The target is a DUF4286 family protein from Xanthomonadales: MIVYEVNIKVREAVADDYRAWLGDHVRELLTLPGFLSAEVMVLEPEQPTPEQQELVVAYRLDSHHSLIRYLAEHAPRMRAKANERFEGQFEISRRVLAPLVEMLRVD

The starting design is a 68-residue minibinder: MLEKEIEVEVNGETFTADVWFYEILDHPGKISNSIELKVKPTQSDDDVDKALILIIEEAEAIKEELEQ

Modelled complex:
């Protein structure tokens, strides 16, 4: 299991539209092979700016191979959809995280 | 923990990532890695995706060497 973390800075002027679109975008990614789950979060910055919002999408995938497959086979198409509506109004950065340990509540 | 800087080339551009390799707490001798790709605003998202693929592949190879 790995986490593909996408950090998004989006212009405030389109942020509501972007967040609504993002929900549908994430649901589509979850239909792809190896995508297990996703969390869509708003980053609460220590010093917020009025020009942008910061979002985080944490995708859980079963393996690095599934992420490579997504990046090679699907990402260009998915990116084109975002640019069709929001080109020039968002920035992304990415991290690939692997578990050190997973701890669950014991009942 | 081992930190490495990995460089790859896509379409004549150099991409750099910081990669951290660490032993999994519950599995001594098993290595995991985390990746942070450095992106410039002028770089195309398609080239960024290609760069990330190459960095993941190189990080996997290094991880396998560390586990031997």
């Amino acid at each position: 299991m790995i986490v593909y973390e996408v950090n998004i800075k989006v212009r405030e002027a389109v942020a509501d539209d972007y967040r609504a679109w993002l929900g549908d975008h994430v649901r589509e990614l979850l239909t792809l092979p190896g995508f297990l789950s996703a969390e869509v979060m708003v980053l609460e910055p220590e010093q917020p700016t009025p020009e942008q919002q910061e979002l985080v999408v944490a995708y859980r995938l079963d393996s690095h191979h599934s992420l490579i497959r997504y990046l090679a086979e699907h990402a260009p198409r998915m990116r084109a959809k975002a640019n069709e509506r929001f080109e020039g109004q968002f920035e992304i950065s990415r991290r690939v995280l692997a578990p050190l340990v997973e701890m669950l509540r014991v009942d | 923990m081992l930190e490495k800087e990995i460089e790859v080339e896509v379409n004549g551009e150099t991409f750099t990532a910081d990669v951290w390799f660490y032993e999994i707490l519950d599995h001594p001798g098993k290595i995991s890695n985390s990746i942070e790709l450095k992106v410039k605003p002028t770089q195309s998202d398609d080239d960024v995706d290609k760069a990330l693929i190459l960095i993941i592949e190189e990080a996997e190879a290094i991880k396998e060497e560390l586990e031997q």

The site has a helical part and a strand part. The target's helices present a nonpolar patch of L67, I68, L71 and A72, flanked by H64 and R79. Its strands contribute Y4, I92 and the stretch from R94 to L97, which leads into a loop carrying A98 and L100. The binder meets this surface mainly with its helix and its third strand.

All structures and binding effects described here come from computation, not from experiment. Each design is made from the best one so far, called the template, and is compared with it.

What happens when the binder takes S32Y in its third strand together with E60L in its helix? Predicted affinity is higher, and this design becomes the template. S32 only grazes target A98 and P99, whereas Y32 rests against A98. L60 gives up the glutamate's hydrogen bond to target H64 but still packs there. Nearby, binder I24 takes over from L25 against target L100. Added nonpolar contact may explain the gain, though neither change can be credited alone.

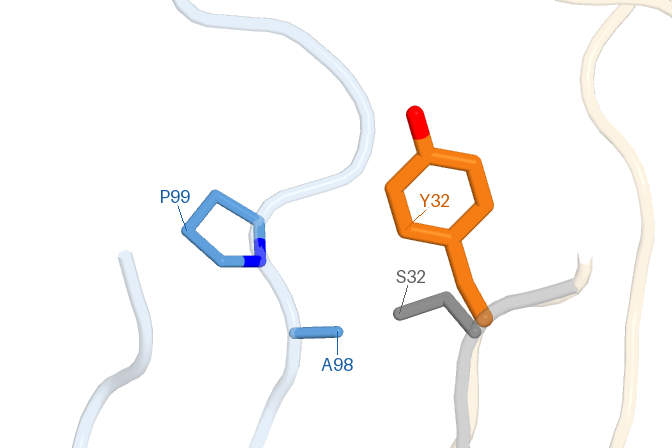
S32Y beside target A98 and P99, with the old side chain in gray, the new one in orange and target residues in blue. Here and below, any dashes link polar atoms that lie close in one sampled model; the text goes by what most predictions agree on, which may be fewer bonds.

How does I53Y, in the middle of the binder's helix, fare? The design is expected to be a much weaker binder and is set aside. I53 lies against target I68, L71 and A72, while with tyrosine the binder cannot be placed reliably. The ring may be too bulky for this patch.

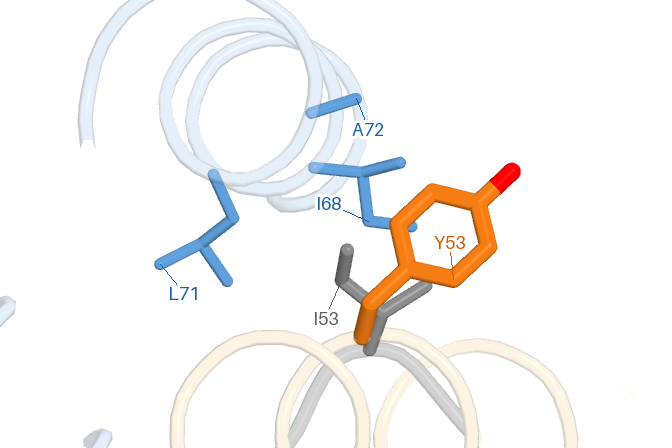
I53Y with target I68, L71 and A72.

What does N33F do in the third strand? It is predicted to strengthen binding and is carried forward. N33 makes a backbone hydrogen bond with target A98. With F33 that bond is no longer seen, and the residue packs against target H64 instead. Contact between the two rings plausibly outweighs the loss.

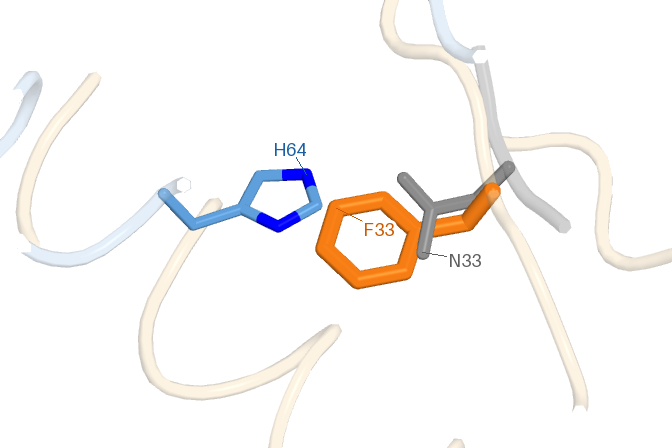
N33F with target H64.

Does lengthening an acidic side chain in the helix, D49E, matter? Predicted affinity is about the same, so the template keeps D49. Both residues touch target L71 and form salt bridges with R79 and R94. Glutamate adds some packing on R94, but the shared negative charge appears to count for more than reach.

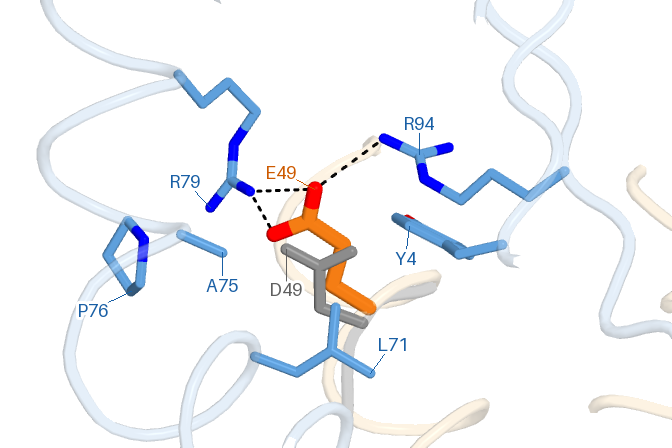
D49E among target Y4, L71, A75, P76, R79 and R94.

What follows from I35W in the third strand? The design is far inferior by the score. I35 packs against target V96 and pairs with it through a backbone hydrogen bond. W35 touches R95 and V96 but lacks that bond, while binder S34 loses target L97 and binder L52 loses V96. The large indole probably disturbs the pairing of the strands.

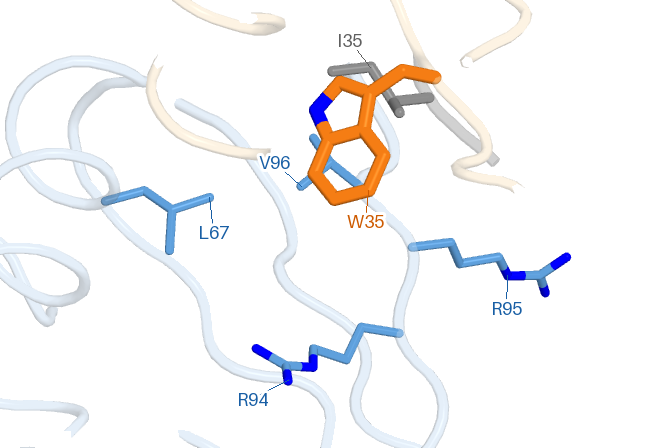
I35W with target L67, R94, R95 and V96.

What is the effect of removing a hydroxyl from the second strand with Y22F? The design is expected to be a stronger binder and becomes the template. Y22 hydrogen-bonds to the backbone of target A98 and P99 and leans on L100, and F22 keeps only the L100 contact. The contacts alone do not explain the gain, but a hydroxyl's bonds do not always repay the cost of taking it out of water.

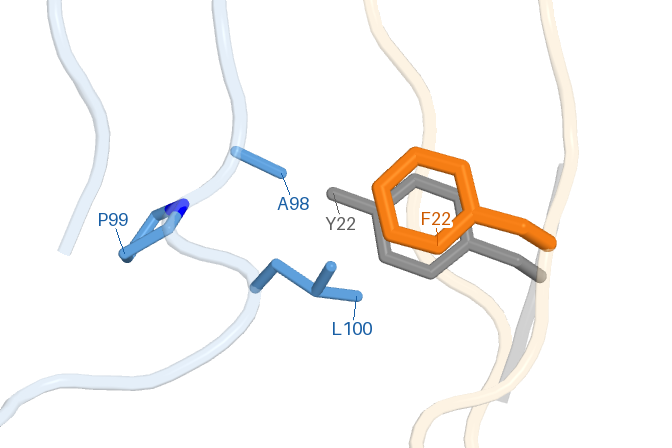
Y22F beside target A98, P99 and L100.

How does the helix respond to I56Y? Predicted affinity is much lower, and I56 stays. The isoleucine nestles among target H64, L67 and I68, whereas the tyrosine design yields no trustworthy model of the complex. A long ring with a polar tip may not fit that space.

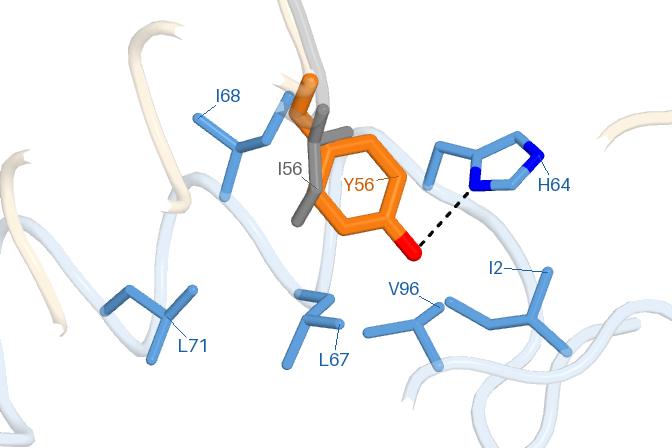
I56Y with target H64, L67, I68 and their neighbors.

What if the helix takes a positive charge through I53K? This is predicted to weaken binding. In the current template I53 touches target L71 and A72, and K53 reaches both of these as well as I68. Lysine's carbon chain can lie along the patch, but its charged end is probably a poor match for nonpolar surroundings.

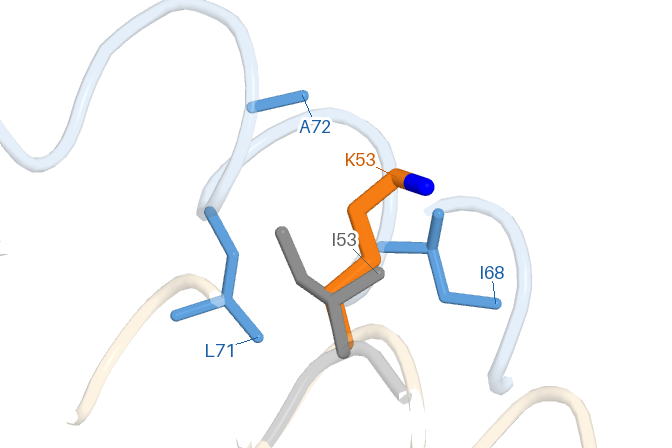
I53K with target I68, L71 and A72.

Where does L52G, one position earlier, rank? It is inferior by the score. L52 spans target L71 and V96, linking the two parts of the site, while glycine makes no lasting contact. Binder V48 now packs on target R94, without making up the difference. Lost packing and glycine's tendency to destabilize helices could both contribute.

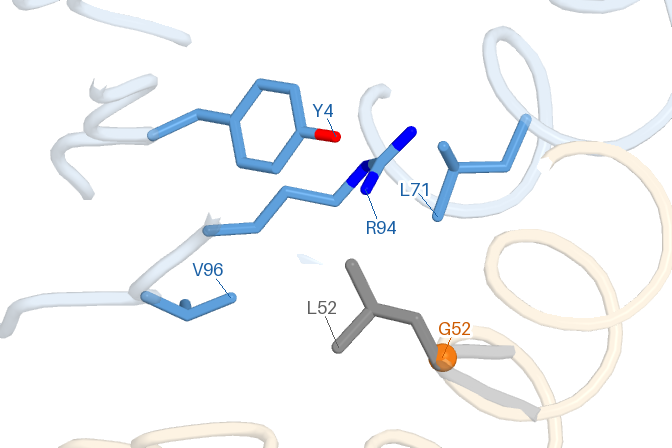
L52G with target Y4, L71, R94 and V96.

How does a neutral polar residue do in the helix, as in I53Q? The design is expected to be a far weaker binder. Q53 touches target L71 and A72 just as isoleucine does, and new contacts even appear between binder L37 and target R94 and between binder L52 and target Y4. The likely fault is chemical, since an amide finds no hydrogen-bond partner among these nonpolar side chains.

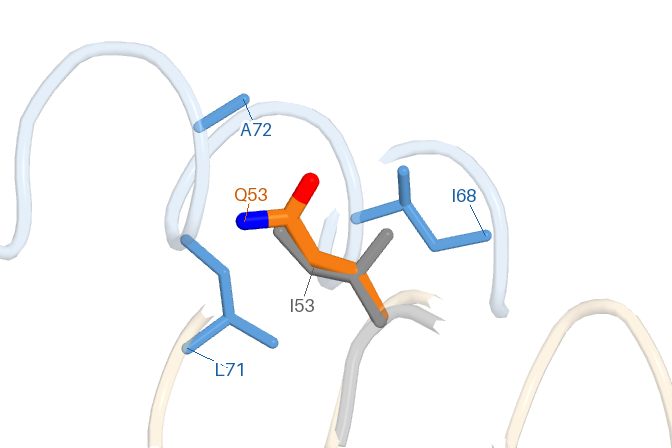
I53Q beside target I68, L71 and A72.

What comes of E36S in the third strand? Predicted affinity is far lower, and the template is unchanged. E36 lies along target R95 and forms a salt bridge with it. Short, uncharged serine hardly reaches the arginine, which suggests that the charge, the packing or both are important.

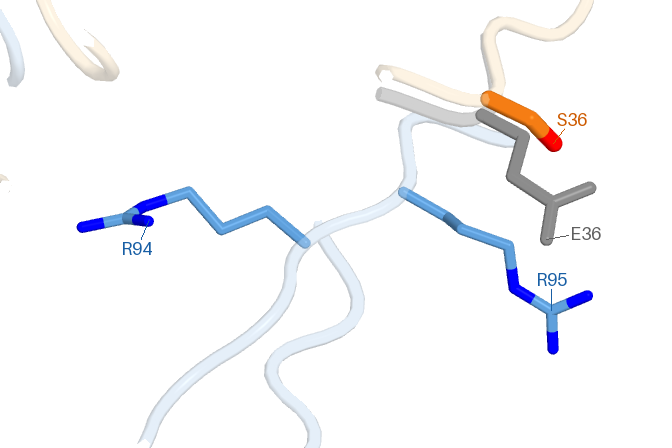
E36S with target R94 and R95.

And what of E36D at the same position? It is about level with the template by the score, so E36 stays. Aspartate loses the packing against target R95 but preserves the salt bridge. Set beside the serine result, this points to the charge as the main contribution.

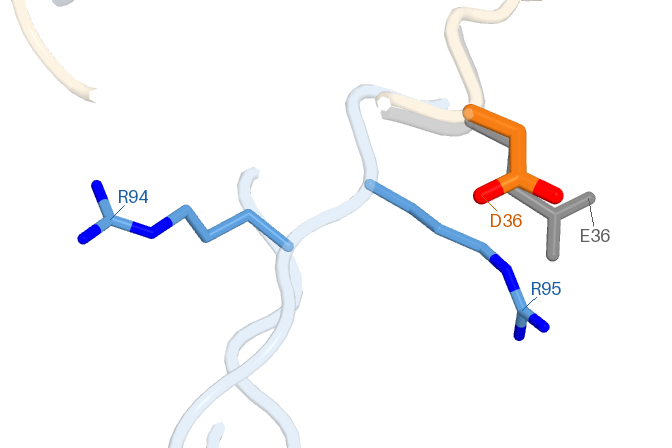
E36D with target R94 and R95.

How does I53Y fare now that the template carries F22 and F33? It is again predicted to weaken binding greatly. This time the complex can be modelled, with Y53 touching target I68 in addition to isoleucine's partners, L71 and A72. Binder V48 also gains target R94, and binder L52 gains target Y4. These extra contacts do not explain the drop, though they may reflect a helix shifting to accommodate the ring.

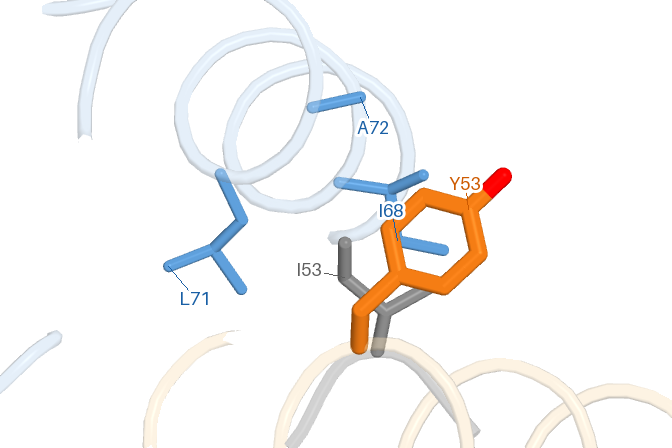
I53Y on the current template, with target I68, L71 and A72.

What does an aromatic ring next door, L52F, bring? The design is expected to be a weaker binder. F52 retains leucine's contacts with target L71 and V96 and extends to R94 and R95, but the salt bridge from binder E36 to R95 disappears. The ring may therefore gain its packing at the expense of a more valuable charge pair.

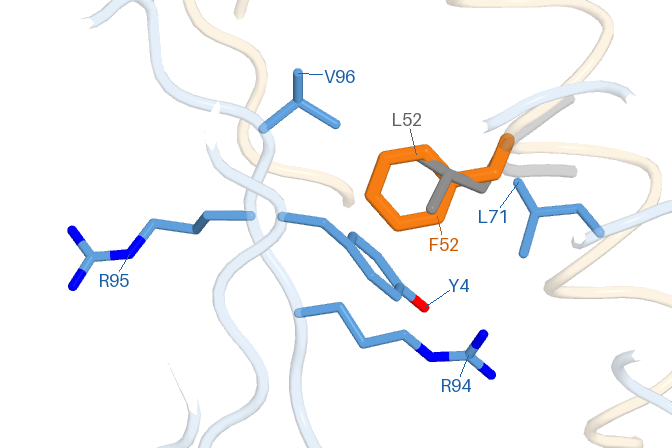
L52F among target Y4, L71, R94, R95 and V96.

What if the third strand becomes more hydrophobic through E36L? The design is far inferior by the score. Leucine cannot replace glutamate's salt bridge to target R95, and no dependable bound arrangement emerges. That leaves no new contacts to inspect, but the result fits a need for negative charge here.

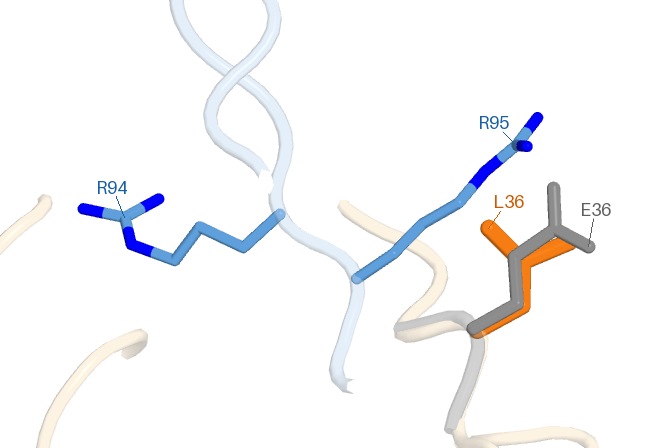
E36L with target R94 and R95.

How do E36W in the strand and I56T in the helix perform together? Predicted affinity is much lower, and neither is kept. W36 loses the pairing with target R95 and finds no stable partner. T56 still touches target H64 and I68 but no longer L67. The other changes at position 36 suggest that the missing charge could suffice, and threonine's share cannot be separated out.

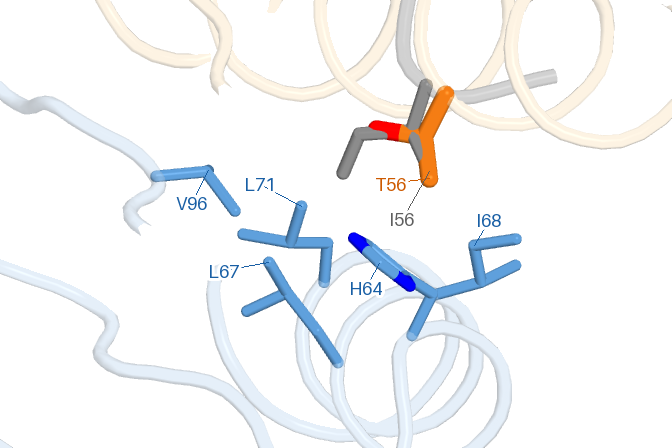
I56T with target H64, L67, I68, L71 and V96.

Does I24L, in a binder loop, make a difference? Predicted binding is essentially unchanged, and the template keeps I24. Both side chains rest on target L100, a contact that seems indifferent to where the side chain branches.

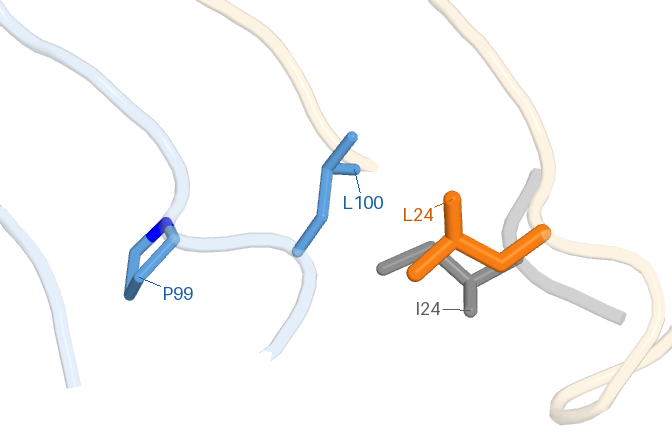
I24L beside target P99 and L100.

What results from V48A, near the start of the helix? The design is expected to be a much stronger binder and becomes the template. Valine and alanine both merely brush target R94, so the differences lie elsewhere. Binder L37 gains a backbone hydrogen bond with R94, while binder D45 gains packing on target I92 and a hydrogen bond to R94 involving the backbone. The smaller residue may let the binder settle closer to the target strand, and alanine also suits a helix better than valine does.

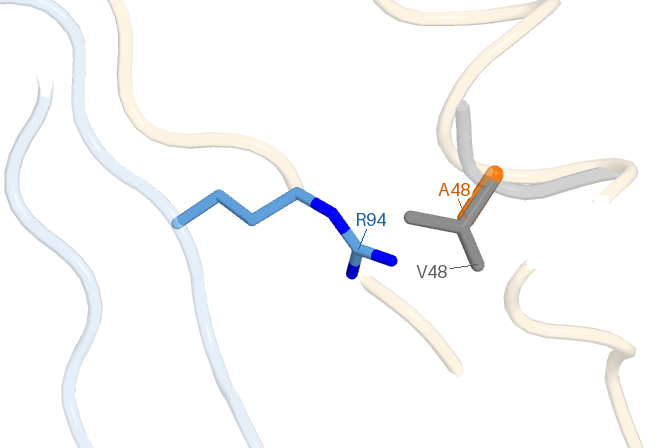
V48A with target R94.

The best design overall carries Y22F, S32Y, N33F, V48A and E60L, and its predicted affinity is far higher than that of the start: MLEKEIEVEVNGETFTADVWFFEILDHPGKIYFSIELKVKPTQSDDDADKALILIIEEALAIKEELEQ

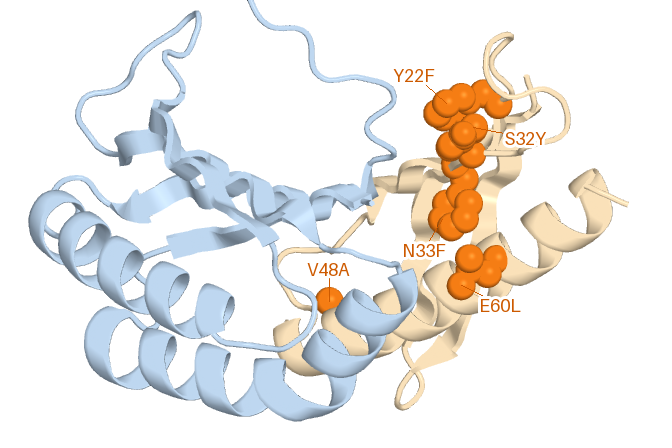
The final complex, with the target in pale blue, the binder in pale orange and the side chains that differ from the start as orange spheres.

The predictions favor a binder that pairs a strand with this target and lays a helix across its nonpolar patch. Binder I35 and L37 make the backbone bonds to target V96 and R94, and a small alanine at binder position 48 appears to help that fit. Acidic side chains meet the target's arginines. Glutamate or aspartate serves at position 36 for R95, and either serves at position 49 for R79 and R94, with binder D45 and D46 adding further salt bridges.

On the helix, the predictions favor medium-sized aliphatic residues, with L52 against target L71 and V96, I53 against L71 and A72, and I56 against H64, L67 and I68. Around this core they favor nonpolar or aromatic packing, with binder F22 and isoleucine or leucine at 24 on target L100, and binder F33 on target H64. Binder Y32 on target A98 and binder L60 on target H64 are supported only as a pair. The changes to avoid, by the same predictions, are aromatic rings at binder positions 35, 52, 53 and 56, polar or charged residues at 53, glycine at 52, and loss of the negative charge at 36.